# Shaping a minibinder for a goby cathepsin propeptide domain

The target is a cathepsin propeptide inhibitor domain-containing protein from gobies (Gobiidae), possibly just one domain of it. Its binding site combines helices and loops, with aromatic side chains, polar groups and exposed backbone.

Target sequence: MADQDLATQWEEYKKKFDKKYDPEEDKIRRGLWEANLKYVEIHNREYEEGIHTYTIGINQFSDMKPNEMCCGCHH

The binder has 71 residues and three helices.

Starting sequence: QGTMTFKEALEYVASQAKSEEERDMLLMIVIQLMRQKYGLTSPSQDETEIDRREFEAIYEQAMSMYRRLAQ

Co-folded model of the target and the binder:
């Protein structure tokens, strides 16, 4: 059930943030996005339980590669 | 000198953000950088101690990315 919904969610995410990838890149970026989605879902469930005072959202950074974030240091 | 917990680091980021949008973007960047550096993959690891100076570098990098991409 949830795994089938991930493909739809991934396409909607890419559409929302205007992301277009060739097949190899798409596979890598979807994996990164899935890891972040899992983190966010756990955290936001804990927020609903009163554990945290803030939520976290999925956004344009949620599928970025670590080296893209570090490579900003060279700019 | 000194350490802080992963939970404290994220709370600091959230407390400094000027808007919900900024908070969500900075938190996402910080979480991904922390995952890369420390292997922190779950909120259940929120008591893991991290180096305060390394967090400060990660936070500055996240702010720099946010300012550049939010233009």
């Amino acid at each position: 059930m949830a795994d089938q919904d991930l493909a739809t969610q991934w396409e909607e995410y890419k559409k929302k943030f205007d992301k277009k990838y060739d097949p190899e890149e798409d596979k890598i970026r979807r994996g990164l996005w899935e890891a972040n989605l899992k983190y966010v879902e756990i955290h936001n469930r804990e927020y609903e339980e009163g554990i945290h005072t803030y939520t976290i959202g999925i956004n344009q950074f949620s599928d970025m590669k670590p080296n893209e974030m570090c490579c900003g240091c060279h700019h | 000198q000194g350490t802080m917990t992963f939970k404290e680091a994220l709370e600091y980021v959230a407390s400094q953000a000027k808007s919900e949008e900024e908070r969500d973007m900075l938190l996402m960047i910080v979480i991904q950088l922390m995952r890369q550096k420390y292997g922190l993959t779950s909120p259940s690891q929120d008591e893991t101690e991290i180096d305060r100076r390394e967090f400060e570098a990660i936070y500055e990098q996240a702010m720099s990315m946010y300012r550049r991409l939010a233009q």

All structures and binding effects here are computed rather than measured, and could be mistaken. Each mutant edits the running best, initially the starting binder.

## 1. R35L/P43F

Problem: Say we engineer R35L/P43F into the binder. Gain, loss, or no real change in predicted binding?

Solution: A large loss. Binder R35 hydrogen-bonds to target N36, while loop residue P43 nestles against target Y39, I42 and H43. Leucine cannot make that bond, and phenylalanine may be too bulky, but the mutant cannot be placed reliably enough to tell.

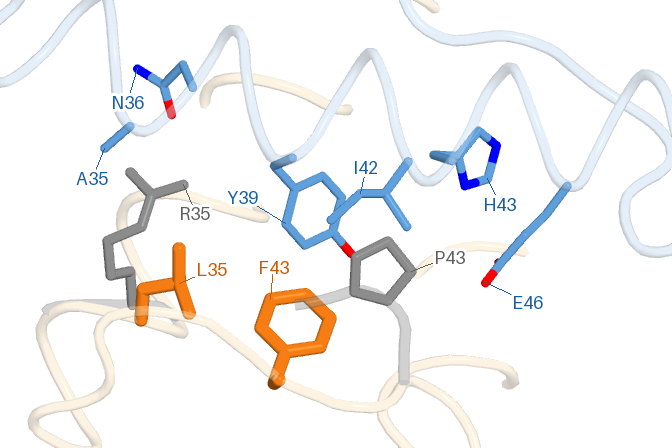
R35L/P43F laid onto the earlier pose near target N36, Y39, I42 and H43, with old side chains gray, new ones orange and target residues blue. Each close-up shows one of several predicted models, with close polar atoms joined by dashes; the text counts only contacts that most of the models share.

## 2. M65F

Problem: Does M65F help or hurt predicted binding?

Solution: It helps. In the binder's third helix, methionine touches target M64 and M69. Phenylalanine keeps both and also reaches target F61, suggesting that a ring fills this hydrophobic patch better. This becomes the running best.

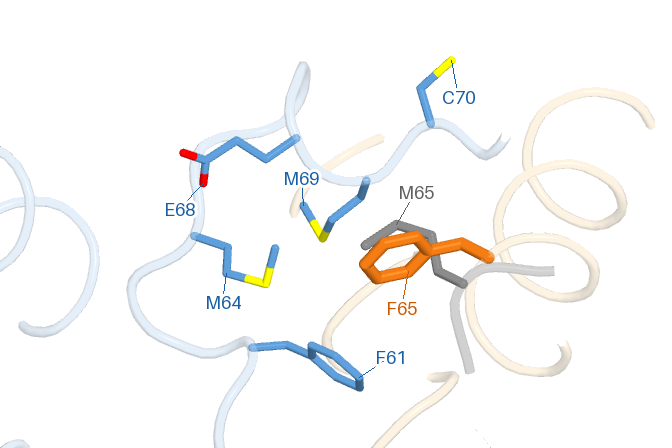
M65F beside target F61, M64 and M69.

## 3. R23E/F65Y

Problem: Does R23E/F65Y undermine the running best's predicted binding?

Solution: Yes, severely. The binder adopts a different pose. Its second helix loses R23's contact with target Y54 and hydrogen bonds to target T55. Y65 leaves the hydrophobic patch and hydrogen-bonds to target H43 and H52. The charge reversal, the added hydroxyl or both could be responsible.

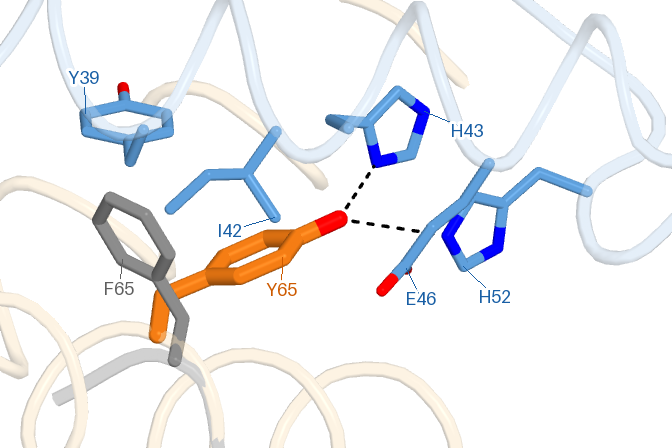
F65Y near target Y39, H43 and H52, with the old binder laid onto the new pose.

## 4. F6H/K37E/D46R/L69N

Problem: Say we introduce F6H/K37E/D46R/L69N. Gain, loss, or no real change in modelled binding?

Solution: Gain. Where binder D46 has no lasting contact, arginine reaches from the loop to form a salt bridge with target E46 and touch target I51. In the first helix, H6 hydrogen-bonds to target Y39, which phenylalanine only leans against. Binder E37 stays clear, and N69 still meets target F61. The new polar contacts plausibly help, though neither is tested alone. All four edits carry forward.

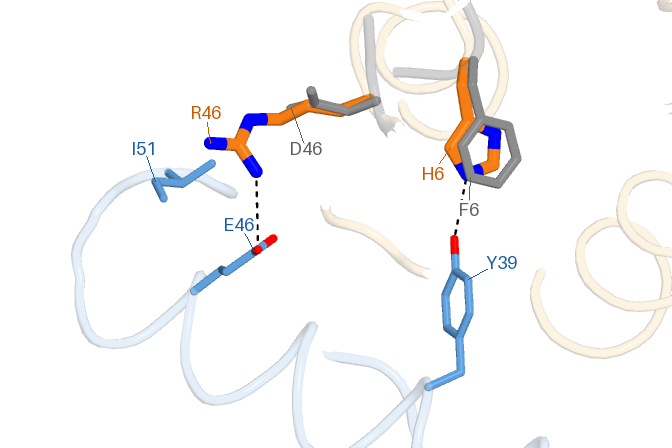
D46R and F6H with target Y39, E46 and I51.

## 5. M28F/F65E

Problem: Is M28F/F65E expected to help or hurt?

Solution: It hurts badly. Binder F65 lies against target F61, M64, E68 and M69, whereas glutamate keeps only M69, probably because charge suits this greasy patch poorly. In the second helix, replacing flexible M28 with a ring trades target N36 and F61 for V40 and G57.

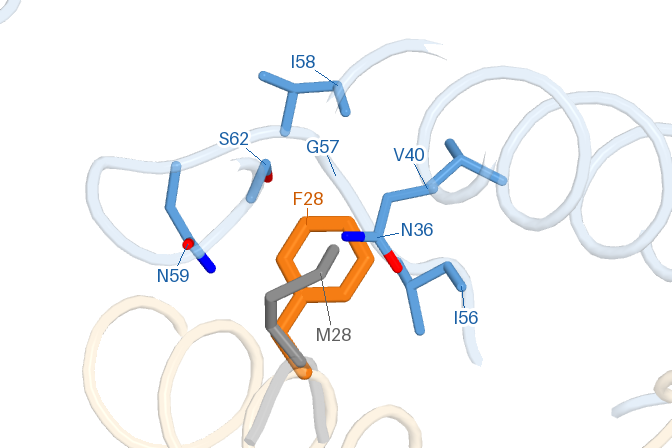
M28F among target N36, V40, G57, N59 and S62.

## 6. L10A/R23E

Problem: Does L10A/R23E undermine what the running best is predicted to do well?

Solution: Yes, severely. Binder L10 only grazes the target, as does alanine. R23E gives up the hydrogen bonds to target T55 and most contact with target Y54. A second setback involving R23E points toward the arginine, although shrinking L10 could also loosen the binder's fold.

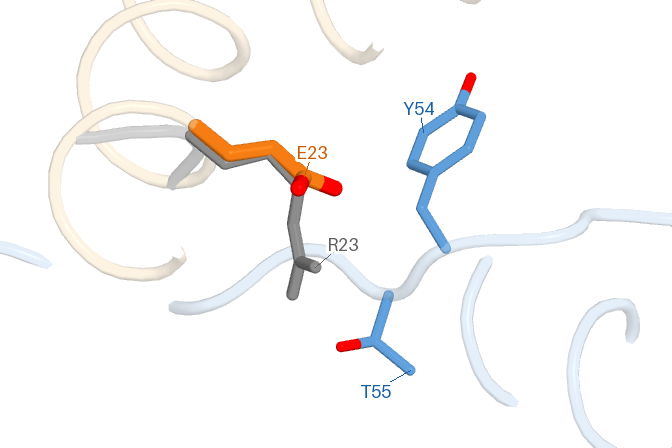
R23E beside target Y54 and T55.

## 7. E20N/L27W/P43V/S44Y

Problem: Say we build in E20N/L27W/P43V/S44Y. Gain, loss, or no real change in computed binding?

Solution: Loss. Binder L27 rests against target Y54 and I56, and the larger tryptophan exchanges Y54 for target Y39. V43 misses target H43, which proline reaches. These altered fits seem likelier causes than the edits at peripheral positions 20 and 44.

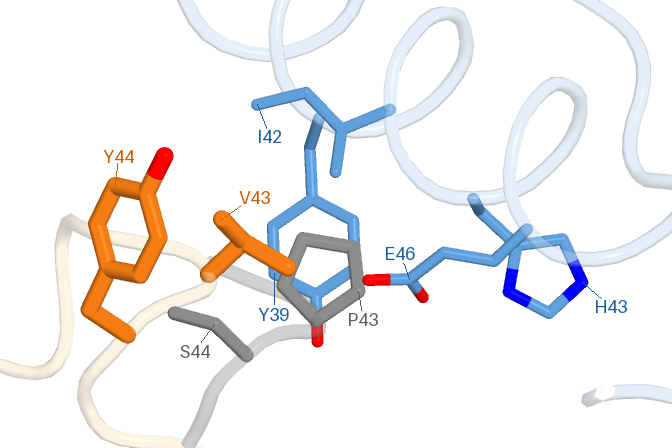
P43V/S44Y near target Y39, I42, H43 and E46.

## 8. L10I/R68P

Problem: Does L10I/R68P help or hurt predicted binding?

Solution: Neither. Isoleucine skims target Y39 and Y54 much as leucine does, and R68P removes only a faint contact with target C71. Proline usually disrupts helices but may be tolerated this near the binder's end. The running best stays.

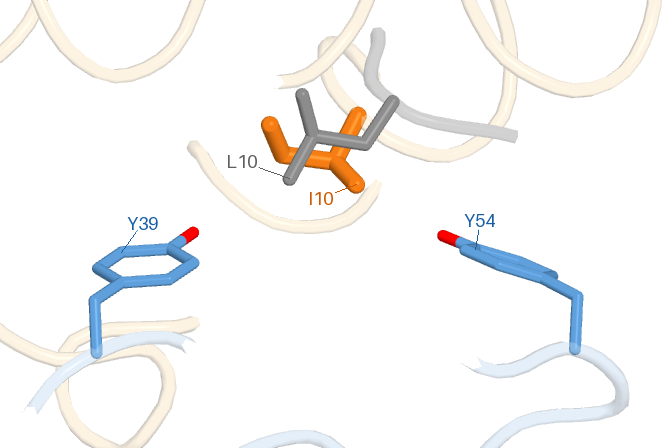
L10I beside target Y39 and Y54.

## 9. L10F/L27F/P43F/R46T

Problem: Does L10F/L27F/P43F/R46T undermine the running best's modelled grip?

Solution: Yes, severely. The rings at binder positions 10 and 27 keep the same partners as the leucines, but F43 retains only target I42. Short, neutral T46 loses both the salt bridge to target E46 and the contact with target I51. The binder's loop is therefore the likely trouble spot.

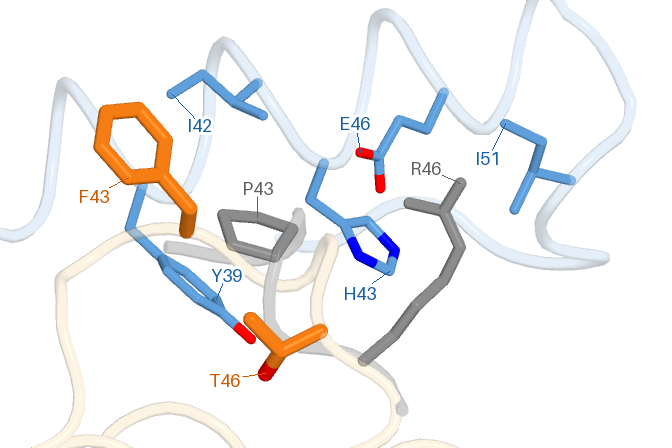
P43F/R46T with target Y39, I42, H43, E46 and I51.

## 10. M25F/I31V/R46W/Q61R

Problem: Say we make M25F/I31V/R46W/Q61R. Gain, loss, or no real change in predicted binding?

Solution: A large loss. Binder F25 still meets target F61, but the shorter V31 no longer reaches target I56, and R61 lets go of target C70. Tryptophan, being uncharged, cannot replace R46's salt bridge. These losses may add up.

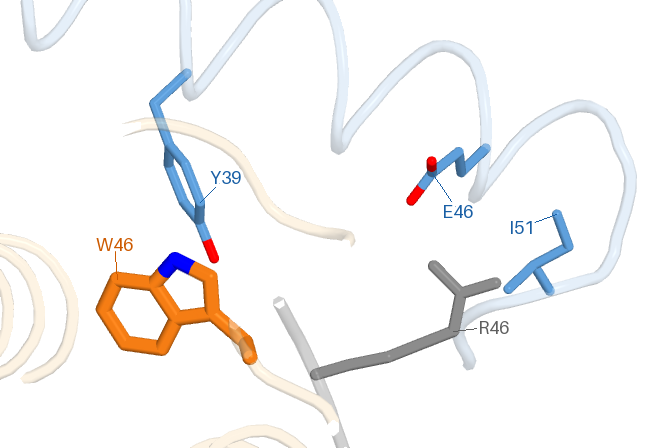
R46W near target Y39, E46 and I51.

## 11. Y38F/E56L

Problem: Is Y38F/E56L predicted to help or hurt?

Solution: It helps. These positions, in the binder's second and third helices, make no lasting target contact before or after, so direct contacts do not explain the gain. More hydrophobic side chains might steady the binder's fold. Both edits join the running best.

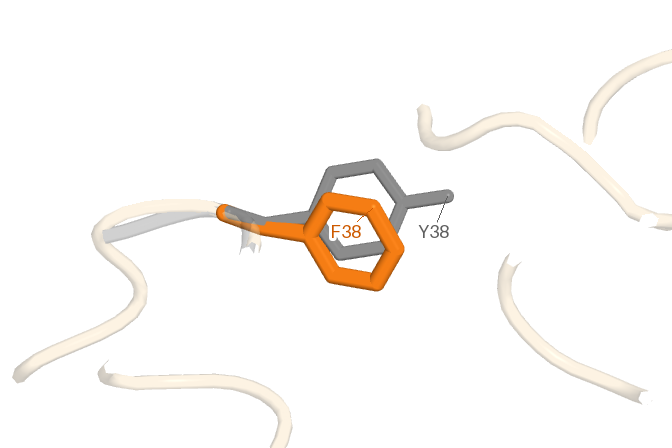
Y38F, with no target residue close enough to draw.

## 12. E11F/R35K

Problem: Does E11F/R35K undermine the running best's predicted binding?

Solution: No, it keeps pace. Binder F11 settles against target Y54, which glutamate only brushes, while K35 loses arginine's hydrogen bond to target N36. The effects may cancel, or both may be small. Neither edit is kept.

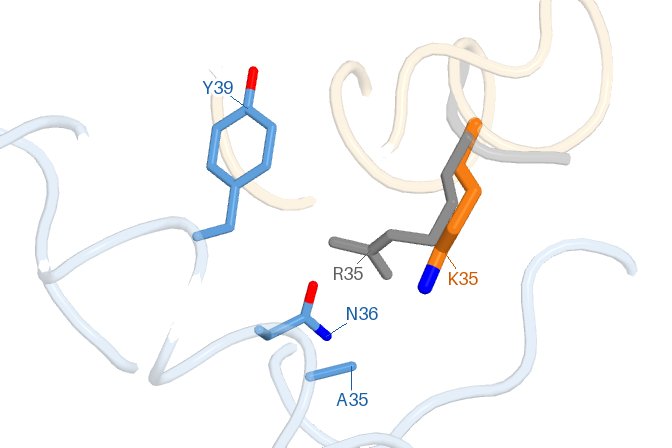
R35K near target A35, N36 and Y39.

## 13. M28N/E37K/S42D/F65Q

Problem: Say we engineer in M28N/E37K/S42D/F65Q. Gain, loss, or no real change in expected binding?

Solution: A large loss. Binder N28 hydrogen-bonds to target N36, S62 and the G57 backbone, but gives up methionine's contacts with target I58 and F61. Q65 keeps only target M64, and positions 37 and 42 are marginal. The new bonds apparently cannot repay the lost hydrophobic contact, especially as binder Q32 and R35 lose their bonds to target N36.

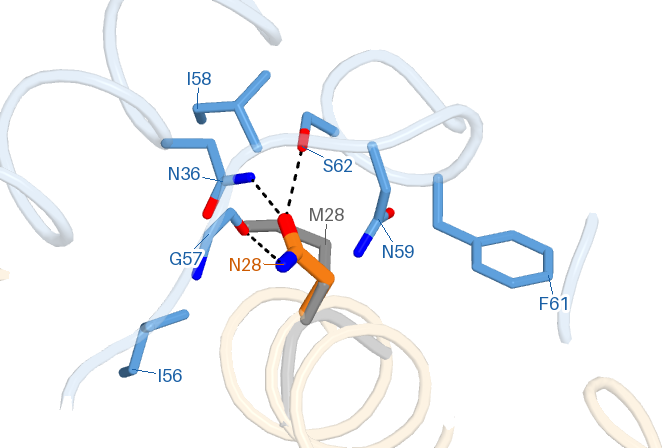
M28N among target N36, G57, I58, F61 and S62.

## 14. M25L/M28K

Problem: Does M25L/M28K help or hurt modelled binding?

Solution: It hurts badly. Binder L25 keeps target F61 and adds target N59, but K28 loses target N36 and I58. Nearby, binder Q32 loses its bond to the target F61 backbone. Placing a charge in methionine's snug site is the likelier cause.

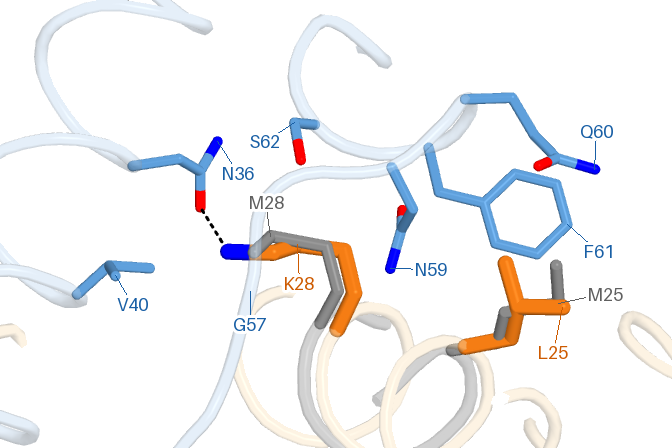
M25L/M28K near target N36, N59, F61 and S62.

## 15. H6R/E20D/Q32N/Q36K

Problem: Does H6R/E20D/Q32N/Q36K undermine what the running best is predicted to do well?

Solution: Yes, it does. Binder Q32 hydrogen-bonds to both target N36 and the target F61 backbone, and the shorter asparagine keeps only the first bond here. R6 still bonds to target Y39 but loses histidine's close fit, while D20 slips away from target T55. A new bond from K36 to target N67 seems insufficient to compensate.

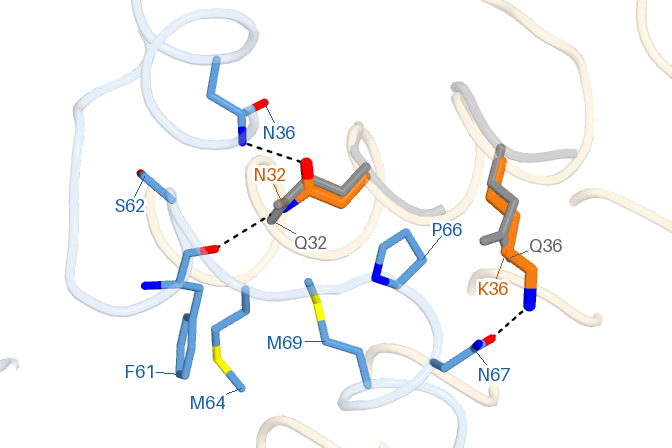
Q32N/Q36K with target N36, F61, P66 and N67.

## 16. H6Y/E20K/R46N/F65M

Problem: Say we introduce H6Y/E20K/R46N/F65M. Gain, loss, or no real change in predicted binding?

Solution: Loss. Binder Y6 and K20 preserve their predecessors' contacts. However, N46 forfeits the salt bridge, and M65 loses target F61 and E68 while picking up target C71. Giving up contacts that accompany earlier gains probably explains the decline.

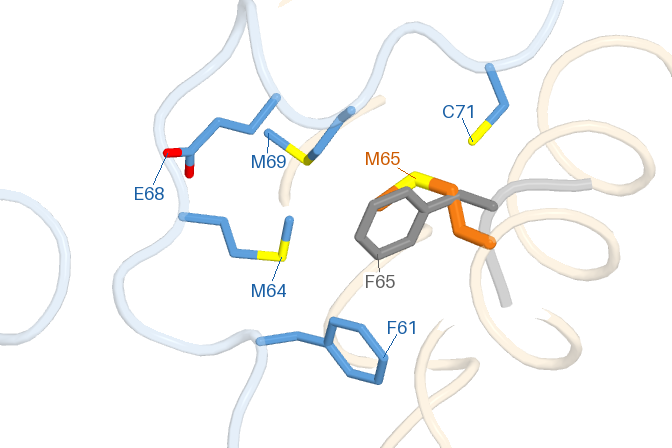
F65M beside target F61, M64, E68, M69 and C71.

## 17. H6R/M25G/Q32N/F65M

Problem: Does H6R/M25G/Q32N/F65M help or hurt computed binding?

Solution: It hurts badly. Binder R6 keeps the bond to target Y39, and N32 makes both of glutamine's hydrogen bonds this time, so its shorter reach can suffice. But G25 hardly meets target F61, and M65 loses it. Uncovering that ring may be costly, and glycine may also weaken the second helix.

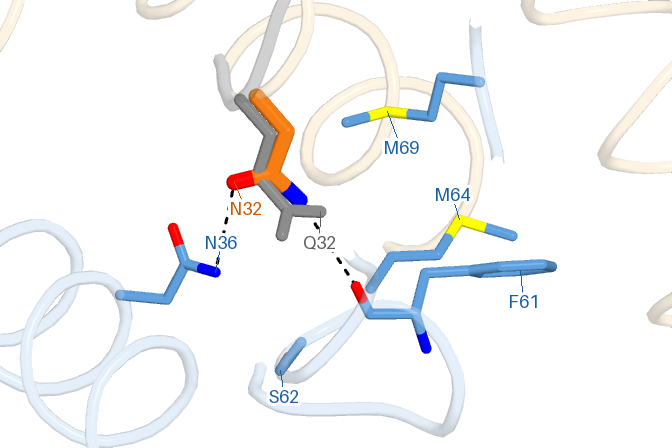
Q32N near target N36, F61 and M69.

## What this target wants

The best design overall is mutant 11, carrying F6H/K37E/Y38F/D46R/E56L/M65F/L69N. It is predicted to bind far better than the start, with a confidently modelled interface.

Final sequence: QGTMTHKEALEYVASQAKSEEERDMLLMIVIQLMRQEFGLTSPSQRETEIDRREFLAIYEQAMSFYRRNAQ

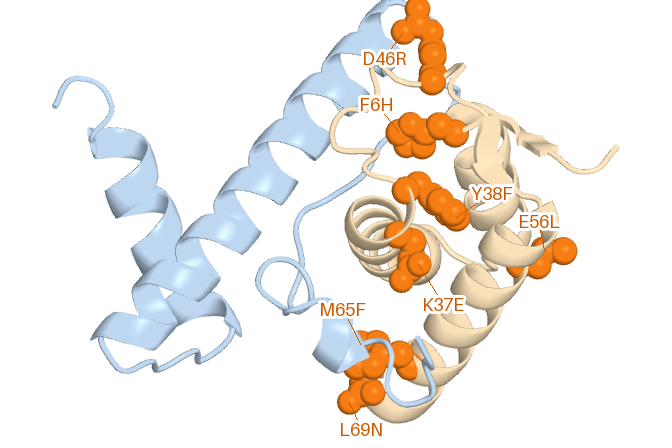
The final complex, with the target pale blue, the binder pale orange and side chains that differ from the start as orange spheres.

The predictions favor hydrophobic cover over target F61, M64 and M69, supplied by binder M25, M28, I29 and F65. Phenylalanine at 65 has the clearest support, as the only edit tested alone. Alongside, medium-sized aliphatic side chains at binder positions 27 and 31 suit target Y39, Y54 and I56, and a compact proline at 43 fits the helix bearing target I42 and H43.

Around that core, they favor matched polar partners: binder Q32 for target N36 and the F61 backbone, binder D24 for the target G57 backbone, binder H6 for target Y39, binder R23 beside target Y54 and T55, and binder R46 for target E46.

The changes to avoid, inferred from combined edits, are polar or charged side chains at binder positions 28 and 65, rings at 28 or 43, glutamate at 23, glycine at 25 and loss of the positive charge at 46.